Minibinder substitutions against translation initiation factor IF-3

Target, IF-3 from the Terrabacteria group: MVIGPNGEKMGTKNLEDALTLANYAGLDLVLMSGNSERAVGKIMDYNKYKYERQKKKKEAAKSQRANRKELKEYQLSVTIDIGDFNTRVKNARRYLEKGHKIKASLRFKGRQMAHTDLGKDVLLRFRDELSDCSTVEKEPKLDGRTMTMILAPIK

Starting minibinder, 63 residues: PPPPPPVLVFRRGMTLDREEARFALALFERLRRRGLPRDEHDEEEFQERFLREFEAFLRRRRQ

Predicted starting complex, target first:
């Protein structure tokens, strides 16, 4: 799989063809580490990528040191039972009341990918239970098999 | 989630014929089986090891 400089998928290509495309664009070809059996190549300016990656790493370390706060992640599922759901709402409320942002995520399994609206409903219900102490910073968004939402404290 | 870090970079201006490209992928897969790099230093070591073996391959082919 080759991914172009603007994030467009360019299909499956051998390394020779991928290099030809990168050279034509005047960019570098980067192979990614991923867990898949197939290498994923991206066409990009590697120097720019390396600089931005190091900058992001420094910003993350600085932010973490400055406030000692971690983004707490709460995992949900389409089939989460009410007891577990309520426990996670209670714990998330405590974190929000202390001024921390929280991340709610839901991973879809197998055939659940055909019914992502059900997962979104679970996340929206989680949001609604916390609406008195939070605001939505990032709406539920599906990325791959995981739907993620970020809630911020009201103050 | 952040994308996985790159482990191998082909700079612009580099060209490989089909046989060279096949060897590069086979070498990459062999080194990857020993373990994926965990941080930036491991990435540099991985790339350095790859380049050393790949350059040796290219020298042998030219003879």
């Amino acid at each position: 799989m080759v991914i172009g400089p603007n994030g467009e998928k360019m299909g499956t290509k051998n390394l020779e063809d991928a290099l030809t495309l990168a050279n034509y664009a005047g960019l570098d070809l980067v192979l990614m580490s991923g867990n898949s059996e197939r290498a994923v190549g991206k066409i990009m300016d590697y120097n720019k990528y390396k600089y931005e990656r190091q900058k992001k790493k420094k910003e993350a370390a600085k932010s973490q040191r400055a406030n000692r706060k971690e983004l707490k992640e709460y995992q949900l599922s389409v089939t989460i039972d009410i007891g577990d759901f309520n426990t996670r709402v209670k714990n998330a409320r405590r974190y929000l009341e202390k001024g921390h942002k929280i991340k709610a995520s839901l991973r879809f399994k197998g055939r659940q990918m055909a019914h992502t609206d059900l997962g979104k409903d679970v996340l929206l219900r989680f949001r609604d239970e916390l609406s008195d102490c939070s605001t939505v910073e990032k709406e539920p968004k599906l990325d791959g098999r995981t739907m993620t939402m970020i809630l911020a404290p009201i103050k | 989630p952040p994308p996985p870090p790159p482990v191998l970079v082909f700079r612009r201006g580099m060209t490989l014929d089909r046989e060279e490209a096949r060897f590069a992928l086979a070498l990459f897969e062999r080194l990857r089986r020993r373990g994926l790099p965990r941080d930036e230093h491991d990435e540099e070591e991985f790339q350095e090891r790859f380049l050393r073996e790949f350059e040796a391959f290219l020298r042998r082919r030219r003879q």

The site on the target centered on a strand, Asp28 to Met32, followed by Ser33 in a loop. Nearby helices contributed Thr12, Leu15, Glu16, Leu19 and Asn23 in one patch and Tyr46, Tyr49, Arg53 and Lys57 in another. The structures and binding effects below, however plausible, were computed and not measured. All substitutions were in the binder, and each trial began from the best design so far.

1. Predicted binding after P5W and R18K was on par with that of the starting design. Neither version could be placed reliably on the target, so no contacts could be assigned to loop position 5 or to position 18 in the first helix. The starting design was retained.

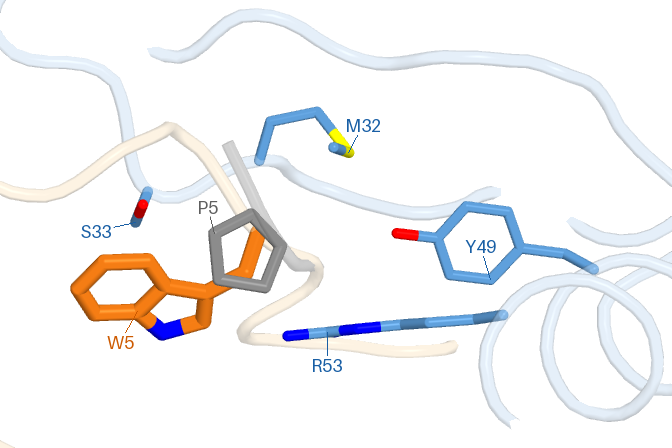
P5W, with the old side chain in gray, the new one in orange and target Met32, Ser33, Tyr49 and Arg53 in blue. Dashes in these pictures mark polar contacts in a single prediction; the text follows the consensus of the predictions, so the two can differ.

2. In terms of modelled binding, P6S with R12K was neither a gain nor a loss. These loop substitutions removed a rigid proline and exchanged one positive side chain for another, but the binder's placement stayed uncertain. Neither was kept.

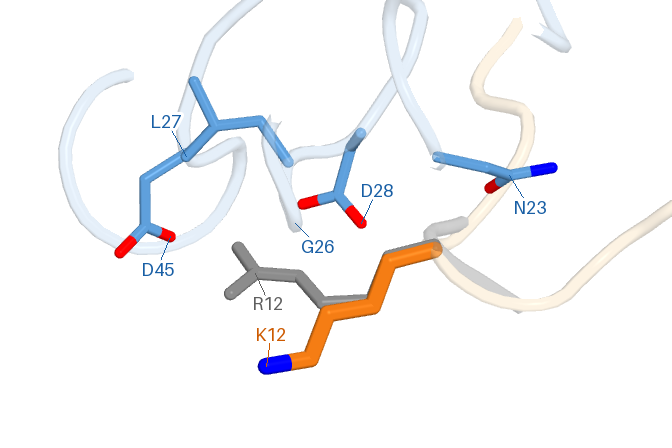
R12K with target Asn23, Gly26, Leu27, Asp28 and Asp45.

3. Benchmarked against the starting design, the P5R and R11P variant ranked higher for predicted binding. The binder now had a well-defined placement, with its Arg5 hydrogen-bonded through the backbone to target Ser33 and its Pro11 grazing target Asn23 and Asp28. Unlike proline, arginine has a backbone NH to donate, while Pro11 may have stiffened the loop after the binder's strand. Their effects were not separated, and both were carried forward.

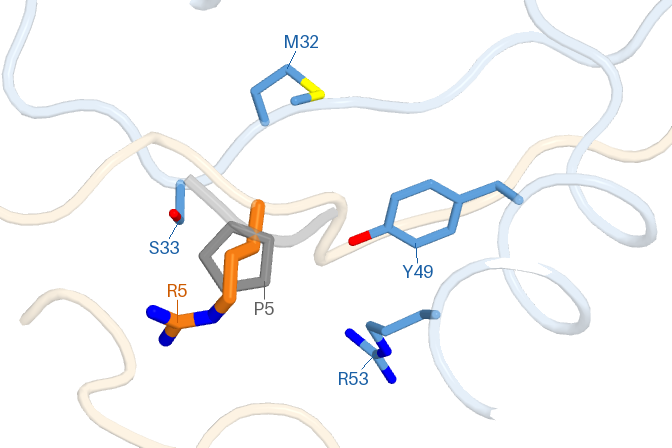
P5R with target Met32, Ser33, Tyr49 and Arg53.

4. Scored against the target, the F10V and G13S variant showed a loss in predicted affinity. In the binder's strand, Phe10 had paired backbones with target Leu29 and rested against target Leu15, Leu19, Leu29 and Leu31; in the next loop, the Gly13 backbone had hydrogen-bonded to target Asn23. The variant had no reliable placement and was dropped. Valine may have been too short for the leucine patch, though serine could also have contributed.

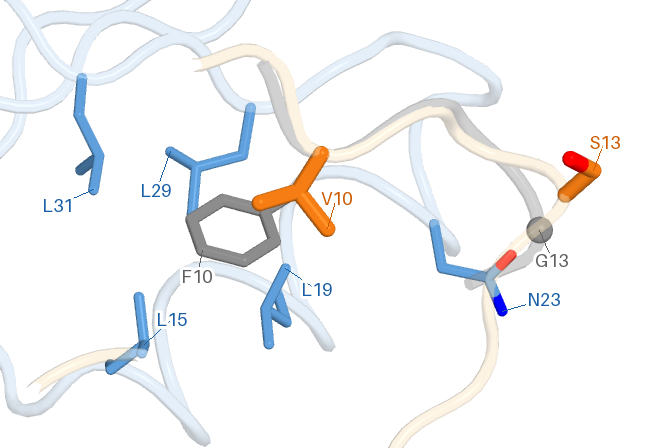
F10V and G13S with target Leu15, Leu19, Asn23, Leu29 and Leu31.

5. Computed binding after R18K, A24L and E29D was worse than that of the best design so far. In the binder's first helix, Arg18 and Ala24 had only brushed target Glu16 and Leu15, respectively, while Glu29 had hydrogen-bonded to the backbone of target Ala39. Placement became uncertain, perhaps because aspartate fell short or leucine crowded the interface.

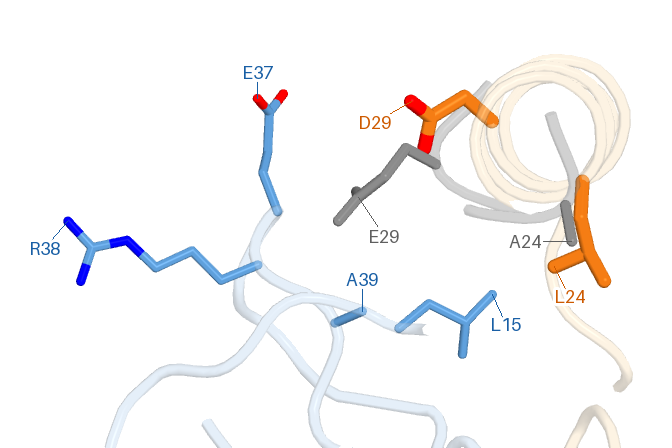
E29D and A24L with target Leu15, Glu37, Arg38 and Ala39.

6. For predicted binding, L8V was neither a gain nor a loss, and it was not kept. Either residue in the binder's strand lay against target Leu31 and paired with its backbone, suggesting that the smaller hydrophobic side chain sufficed.

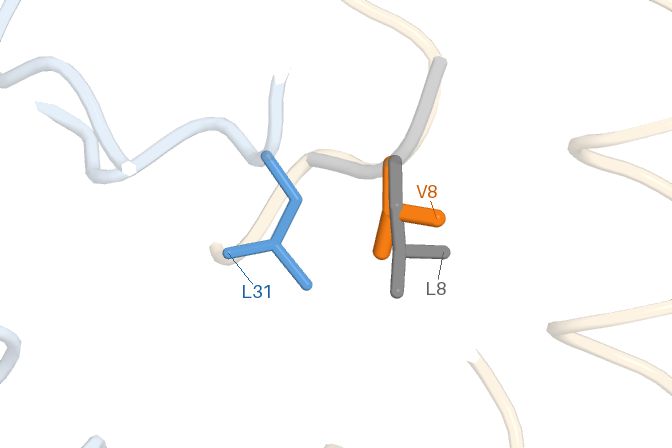
L8V with target Leu31.

7. Against the best design so far, the F10G, M14I and F28M variant ranked far lower for modelled binding. Binder Phe10 had covered the target's leucine patch, the Met14 backbone had hydrogen-bonded to target Asn23, and Phe28 had contacted target Leu31 and Ala39. No dependable placement remained. Glycine probably emptied the patch and loosened the strand, but it was not tested alone.

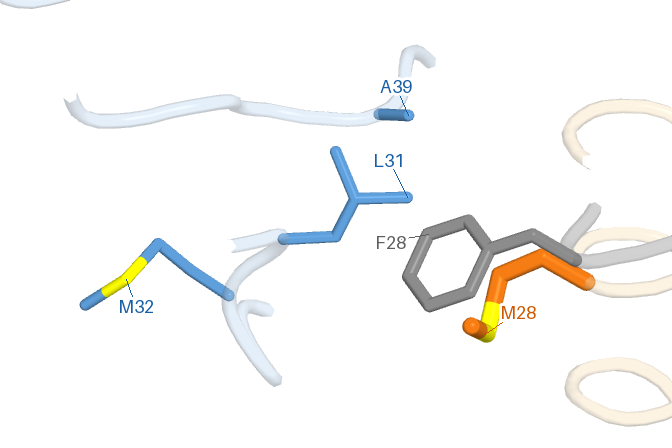
F28M, with the variant laid onto the earlier design's pose, and target Leu31, Met32 and Ala39.

8. The R12P and A21D variant showed a large loss in predicted affinity. Binder Arg12 had formed salt bridges with target Asp28 and Asp45 and hydrogen bonds with target Gly26 and Asp28, while Ala21 had sat against target Leu15 and Glu16. The variant could not be placed with confidence. Proline cannot form those salt bridges, and aspartate would put like charge beside target Glu16, so either could have hurt.

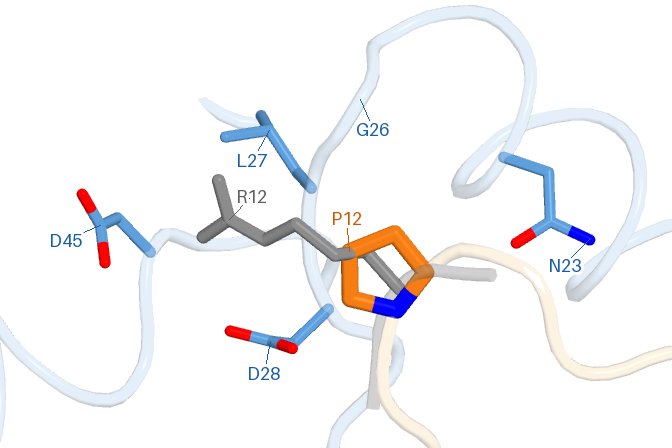
R12P with target Asn23, Gly26, Leu27, Asp28 and Asp45.

9. Predicted binding after V7L and F28L was better than that of the best design so far. Binder position 7 kept its backbone pairing with target Leu31 and its contact with target Ser33, and the longer leucine also reached target Met32. In the first helix, Leu28 only skimmed target Leu31, whereas Phe28 had pressed against it and target Ala39. Binder Leu16 gained contact with target Leu15, while binder Pro4 and Pro6 lost some packing. The added hydrophobic contacts may have outweighed the losses; both substitutions were kept.

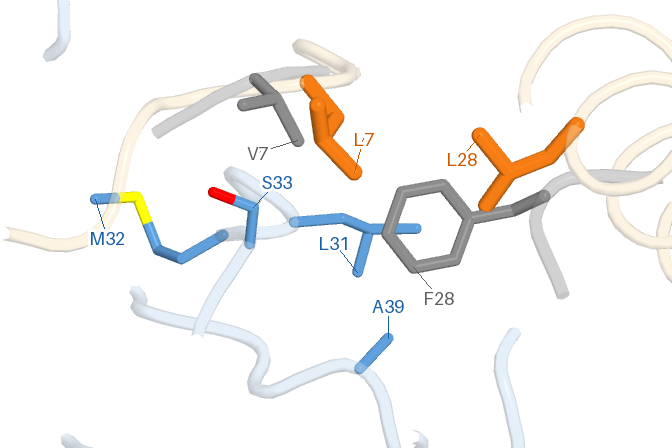
V7L and F28L with target Leu31, Met32, Ser33 and Ala39.

10. In terms of computed binding, L25M was neither an advance nor a setback, and it was not kept. Both side chains reached from the binder's first helix to target Leu15, consistent with their similar size and hydrophobicity.

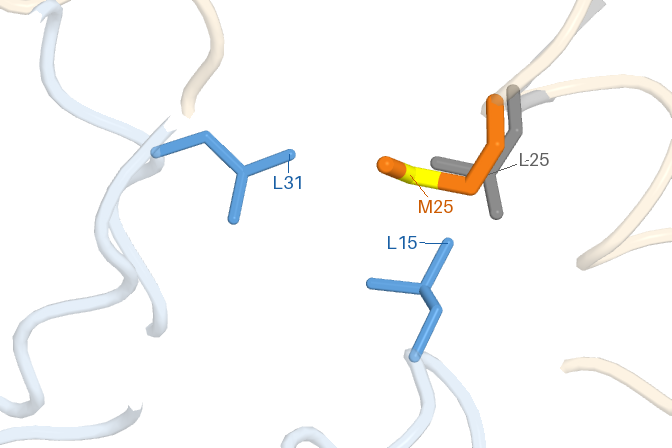
L25M with target Leu15 and Leu31.

11. Benchmarked against the best design so far, A21R ranked higher for predicted binding and was carried forward. Alanine had contacted only target Leu15. Arginine lay along target Thr12, Leu15 and Glu16, making a salt bridge to Glu16 and a hydrogen bond to the Thr12 backbone. Its length and charge appeared to suit a hydrophobic surface with an acidic edge. Binder Leu25 also gained contacts with target Gly11 and Thr12, while binder Leu16 left target Leu15.

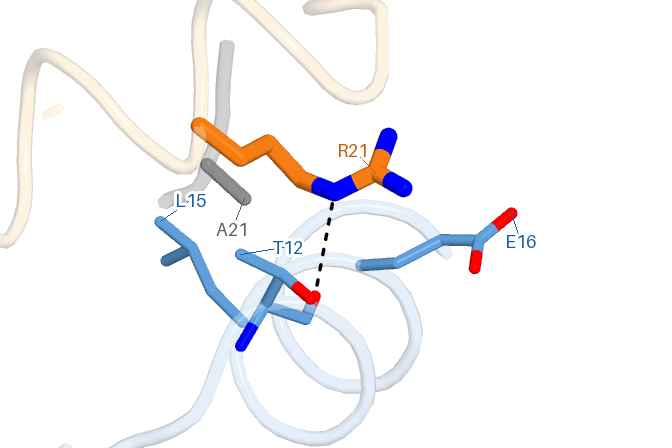
A21R with target Thr12, Leu15 and Glu16.

12. Scored against the target, G13Y with M14K gave a large loss in modelled affinity. Both binder loop residues had hydrogen-bonded through their backbones to target Asn23, and the variant had no clear placement. The loop may need a conformation that glycine adopts most easily, although an effect of the lysine could not be excluded.

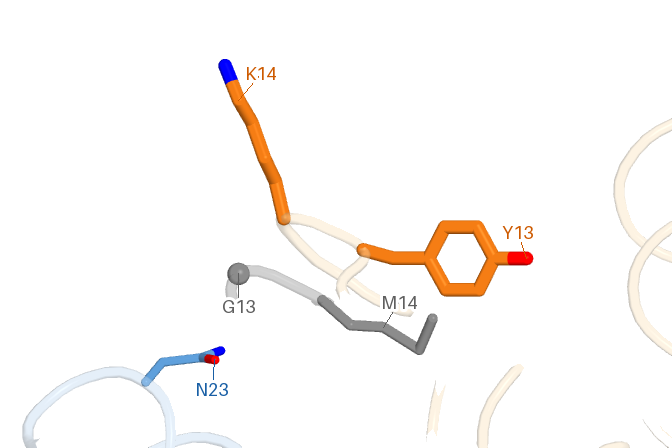
M14K and G13Y, with the variant laid onto the earlier design's pose, and target Asn23.

13. Expected binding after L8Y and E40Q was far worse than that of the best design so far. Binder Leu8 had lain against target Leu31, and Glu40, in the second helix, had formed salt bridges with target Arg53 and Lys57. The complex was no longer reliably modelled. The lost charge, tyrosine's bulk in the strand, or both could have been responsible.

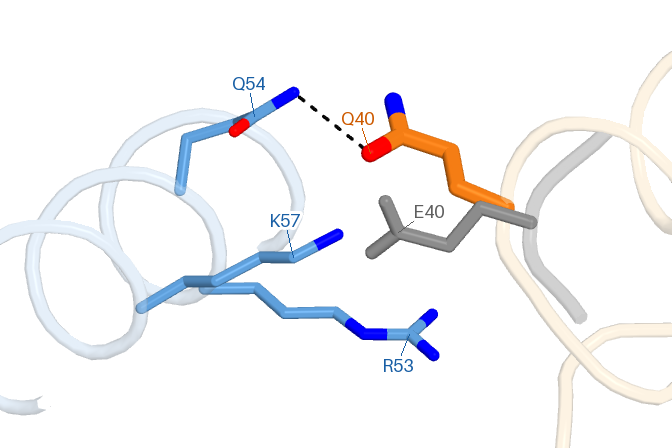
E40Q with target Arg53, Gln54 and Lys57.

14. In terms of predicted binding, G13Q with L25K was a large step backward. Binder position 13 lost its backbone hydrogen bond to target Asn23. Binder Leu25 had spanned target Met10, Gly11, Thr12 and Leu15, but lysine retained only Leu15, and binder Arg21 lost hold of target Thr12. A distorted loop and a charge on a largely nonpolar surface were both plausible causes.

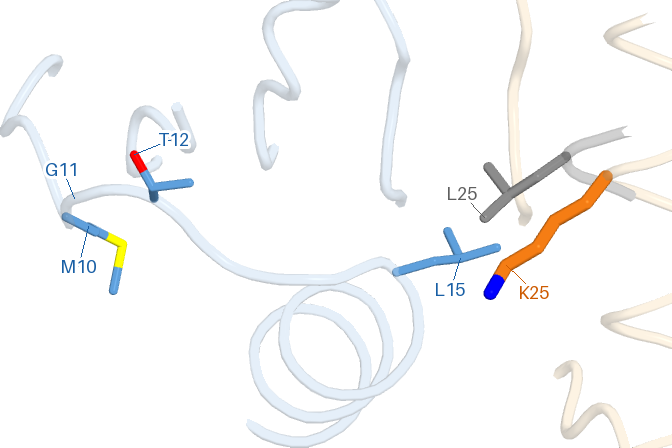
L25K with target Met10, Gly11, Thr12 and Leu15.

15. Compared with the best design so far, the L8V, L25M and R32M variant ranked higher for computed binding, and all three were kept. Binder Val8 preserved the contacts with target Leu31, and Met25 covered target Met10, Gly11 and Leu15. In the first helix, Arg32 had hydrogen-bonded to the backbone of target Glu37, whereas Met32 just grazed target Arg38 and Ala39. Binder Leu28 settled against target Leu31, while positions 21 and 25 lost target Thr12. L8V and L25M had each been neutral alone, and the contacts did not clearly explain the gain.

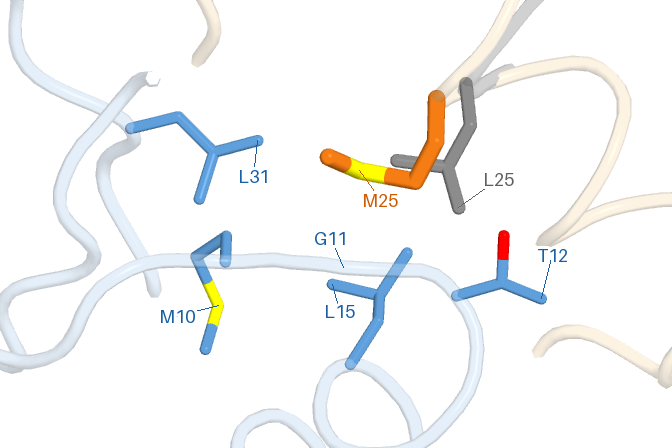
L25M with target Met10, Gly11, Thr12, Leu15 and Leu31.

16. The R21Y, L36F and E43N variant showed a large loss in predicted affinity. Two salt bridges disappeared, from binder Arg21 to target Glu16 and from binder Glu43 to target Arg53. Binder Tyr21 reached target Leu19, which binder Phe10 lost, and Phe36 gave a previously unengaged loop position contacts with target Ser33 and Glu37. The new aromatic packing apparently did not compensate for the missing charge pairs.

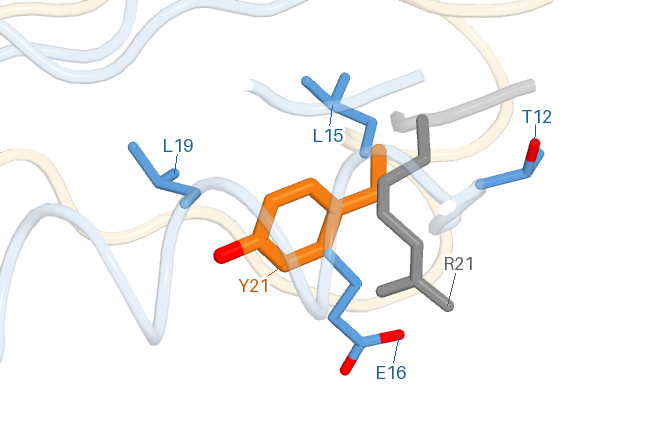
R21Y with target Thr12, Leu15, Glu16 and Leu19.

17. Modelled binding after F10M, R21Q and R22Q was far worse than that of the best design so far. Binder Met10 kept the backbone pairing but traded target Leu31 for Leu15. Binder Gln21 still lay against target Leu15 and Glu16 without the salt bridge, and position 22 lost a faint contact with target Thr12. Binder Met25 also left target Met10 and Gly11. Losing the ring at 10 or the charge at 21 seemed the likeliest cause.

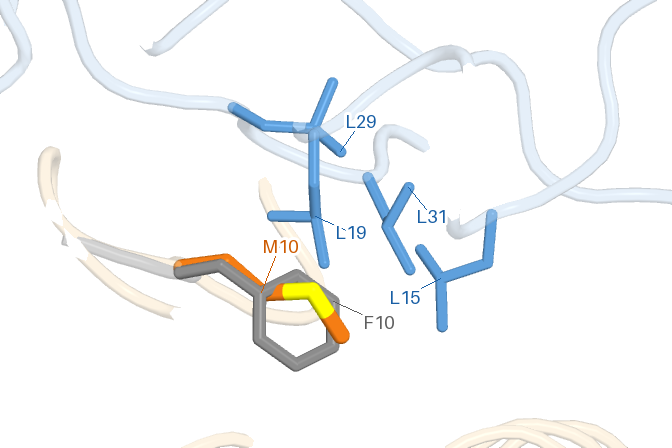
F10M, with the old binder laid onto the new pose, and target Leu15, Leu19, Leu29 and Leu31.

18. For predicted binding, L7M with R21K and Q47E was a step backward. Binder Met7 added a contact with target Ala39, and Lys21 preserved the salt bridge to target Glu16. However, position 47 in the second helix lost its hydrogen bond to target Tyr46, and binder Val8 lost its packing against target Leu31. Those losses may have mattered, but no substitution was isolated.

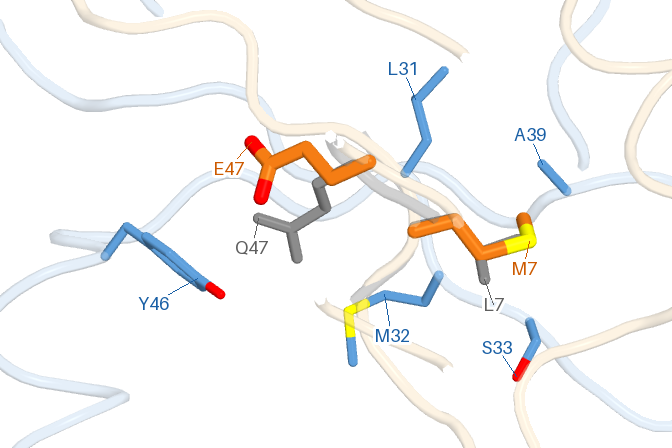
L7M and Q47E with target Leu31, Met32, Ser33, Ala39 and Tyr46.

19. Benchmarked against the best design so far, M32R ranked about equally for predicted binding, so methionine stayed. Where methionine had hardly met the target, arginine hydrogen-bonded to the backbones of target Ser36 and Glu37 and lay against target Glu37 and Arg38. The cost of desolvating and ordering the arginine may have offset these contacts.

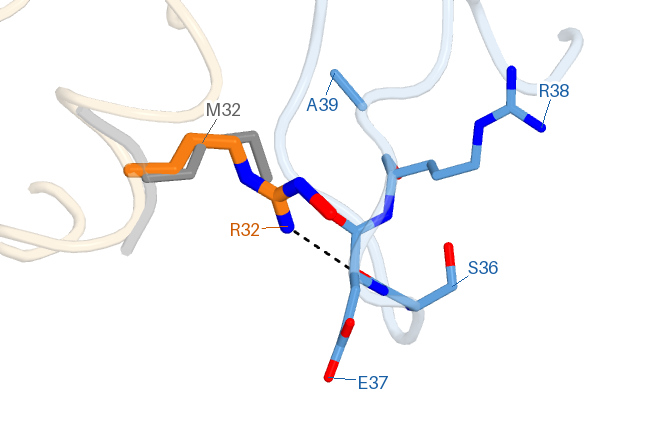
M32R with target Ser36, Glu37, Arg38 and Ala39.

The best design overall came from trial 15 and carried P5R, V7L, L8V, R11P, A21R, L25M, F28L and R32M. Its predicted binding was far better than that of the starting design, and its interface was modelled with confidence.

Final sequence: PPPPRPLVVFPRGMTLDREERRFAMALLERLMRRGLPRDEHDEEEFQERFLREFEAFLRRRRQ

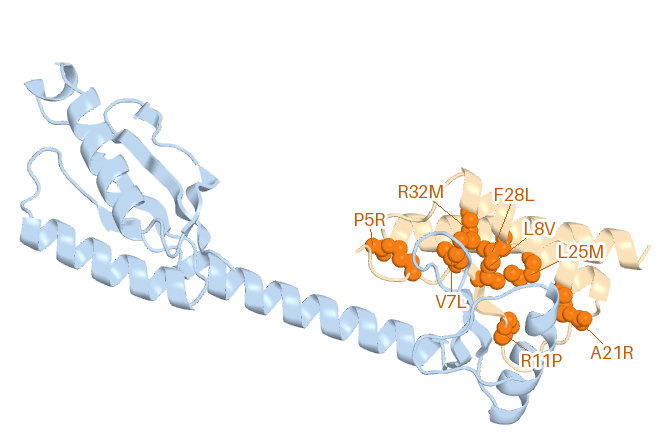
The final complex, with the target in pale blue, the binder in pale orange and side chains that differ from the start as orange spheres.

The predictions favored a binder strand paired with the target's, through backbone hydrogen bonds from binder positions 7, 8 and 10 to target Leu31 and Leu29, extended by position 5 to target Ser33. The preferred side chains there were hydrophobic: leucine at 7 against target Met32, valine or leucine at 8, and phenylalanine at 10 on the leucine patch. In the first helix, leucine or methionine at 25 covered target Leu15, and leucine at 28 met target Leu31. Position 32 accepted methionine or arginine.

Around this core, the predictions favored complementary polar groups: binder Arg12 with target Asp28 and Asp45, binder Arg21 with target Glu16, binder Glu40 and Glu43 at the target's Arg53 and Lys57 patch, and binder Gln47 with target Tyr46. Glycine at 13 suited the loop whose backbone met target Asn23. Only A21R improved the prediction as a lone substitution, so the other preferences were inferred largely from contacts and grouped changes. On that evidence, the things to avoid were shrinking binder Phe10, replacing Gly13, placing a bulky ring at 8 or a charge at 25, and removing the surrounding salt bridges.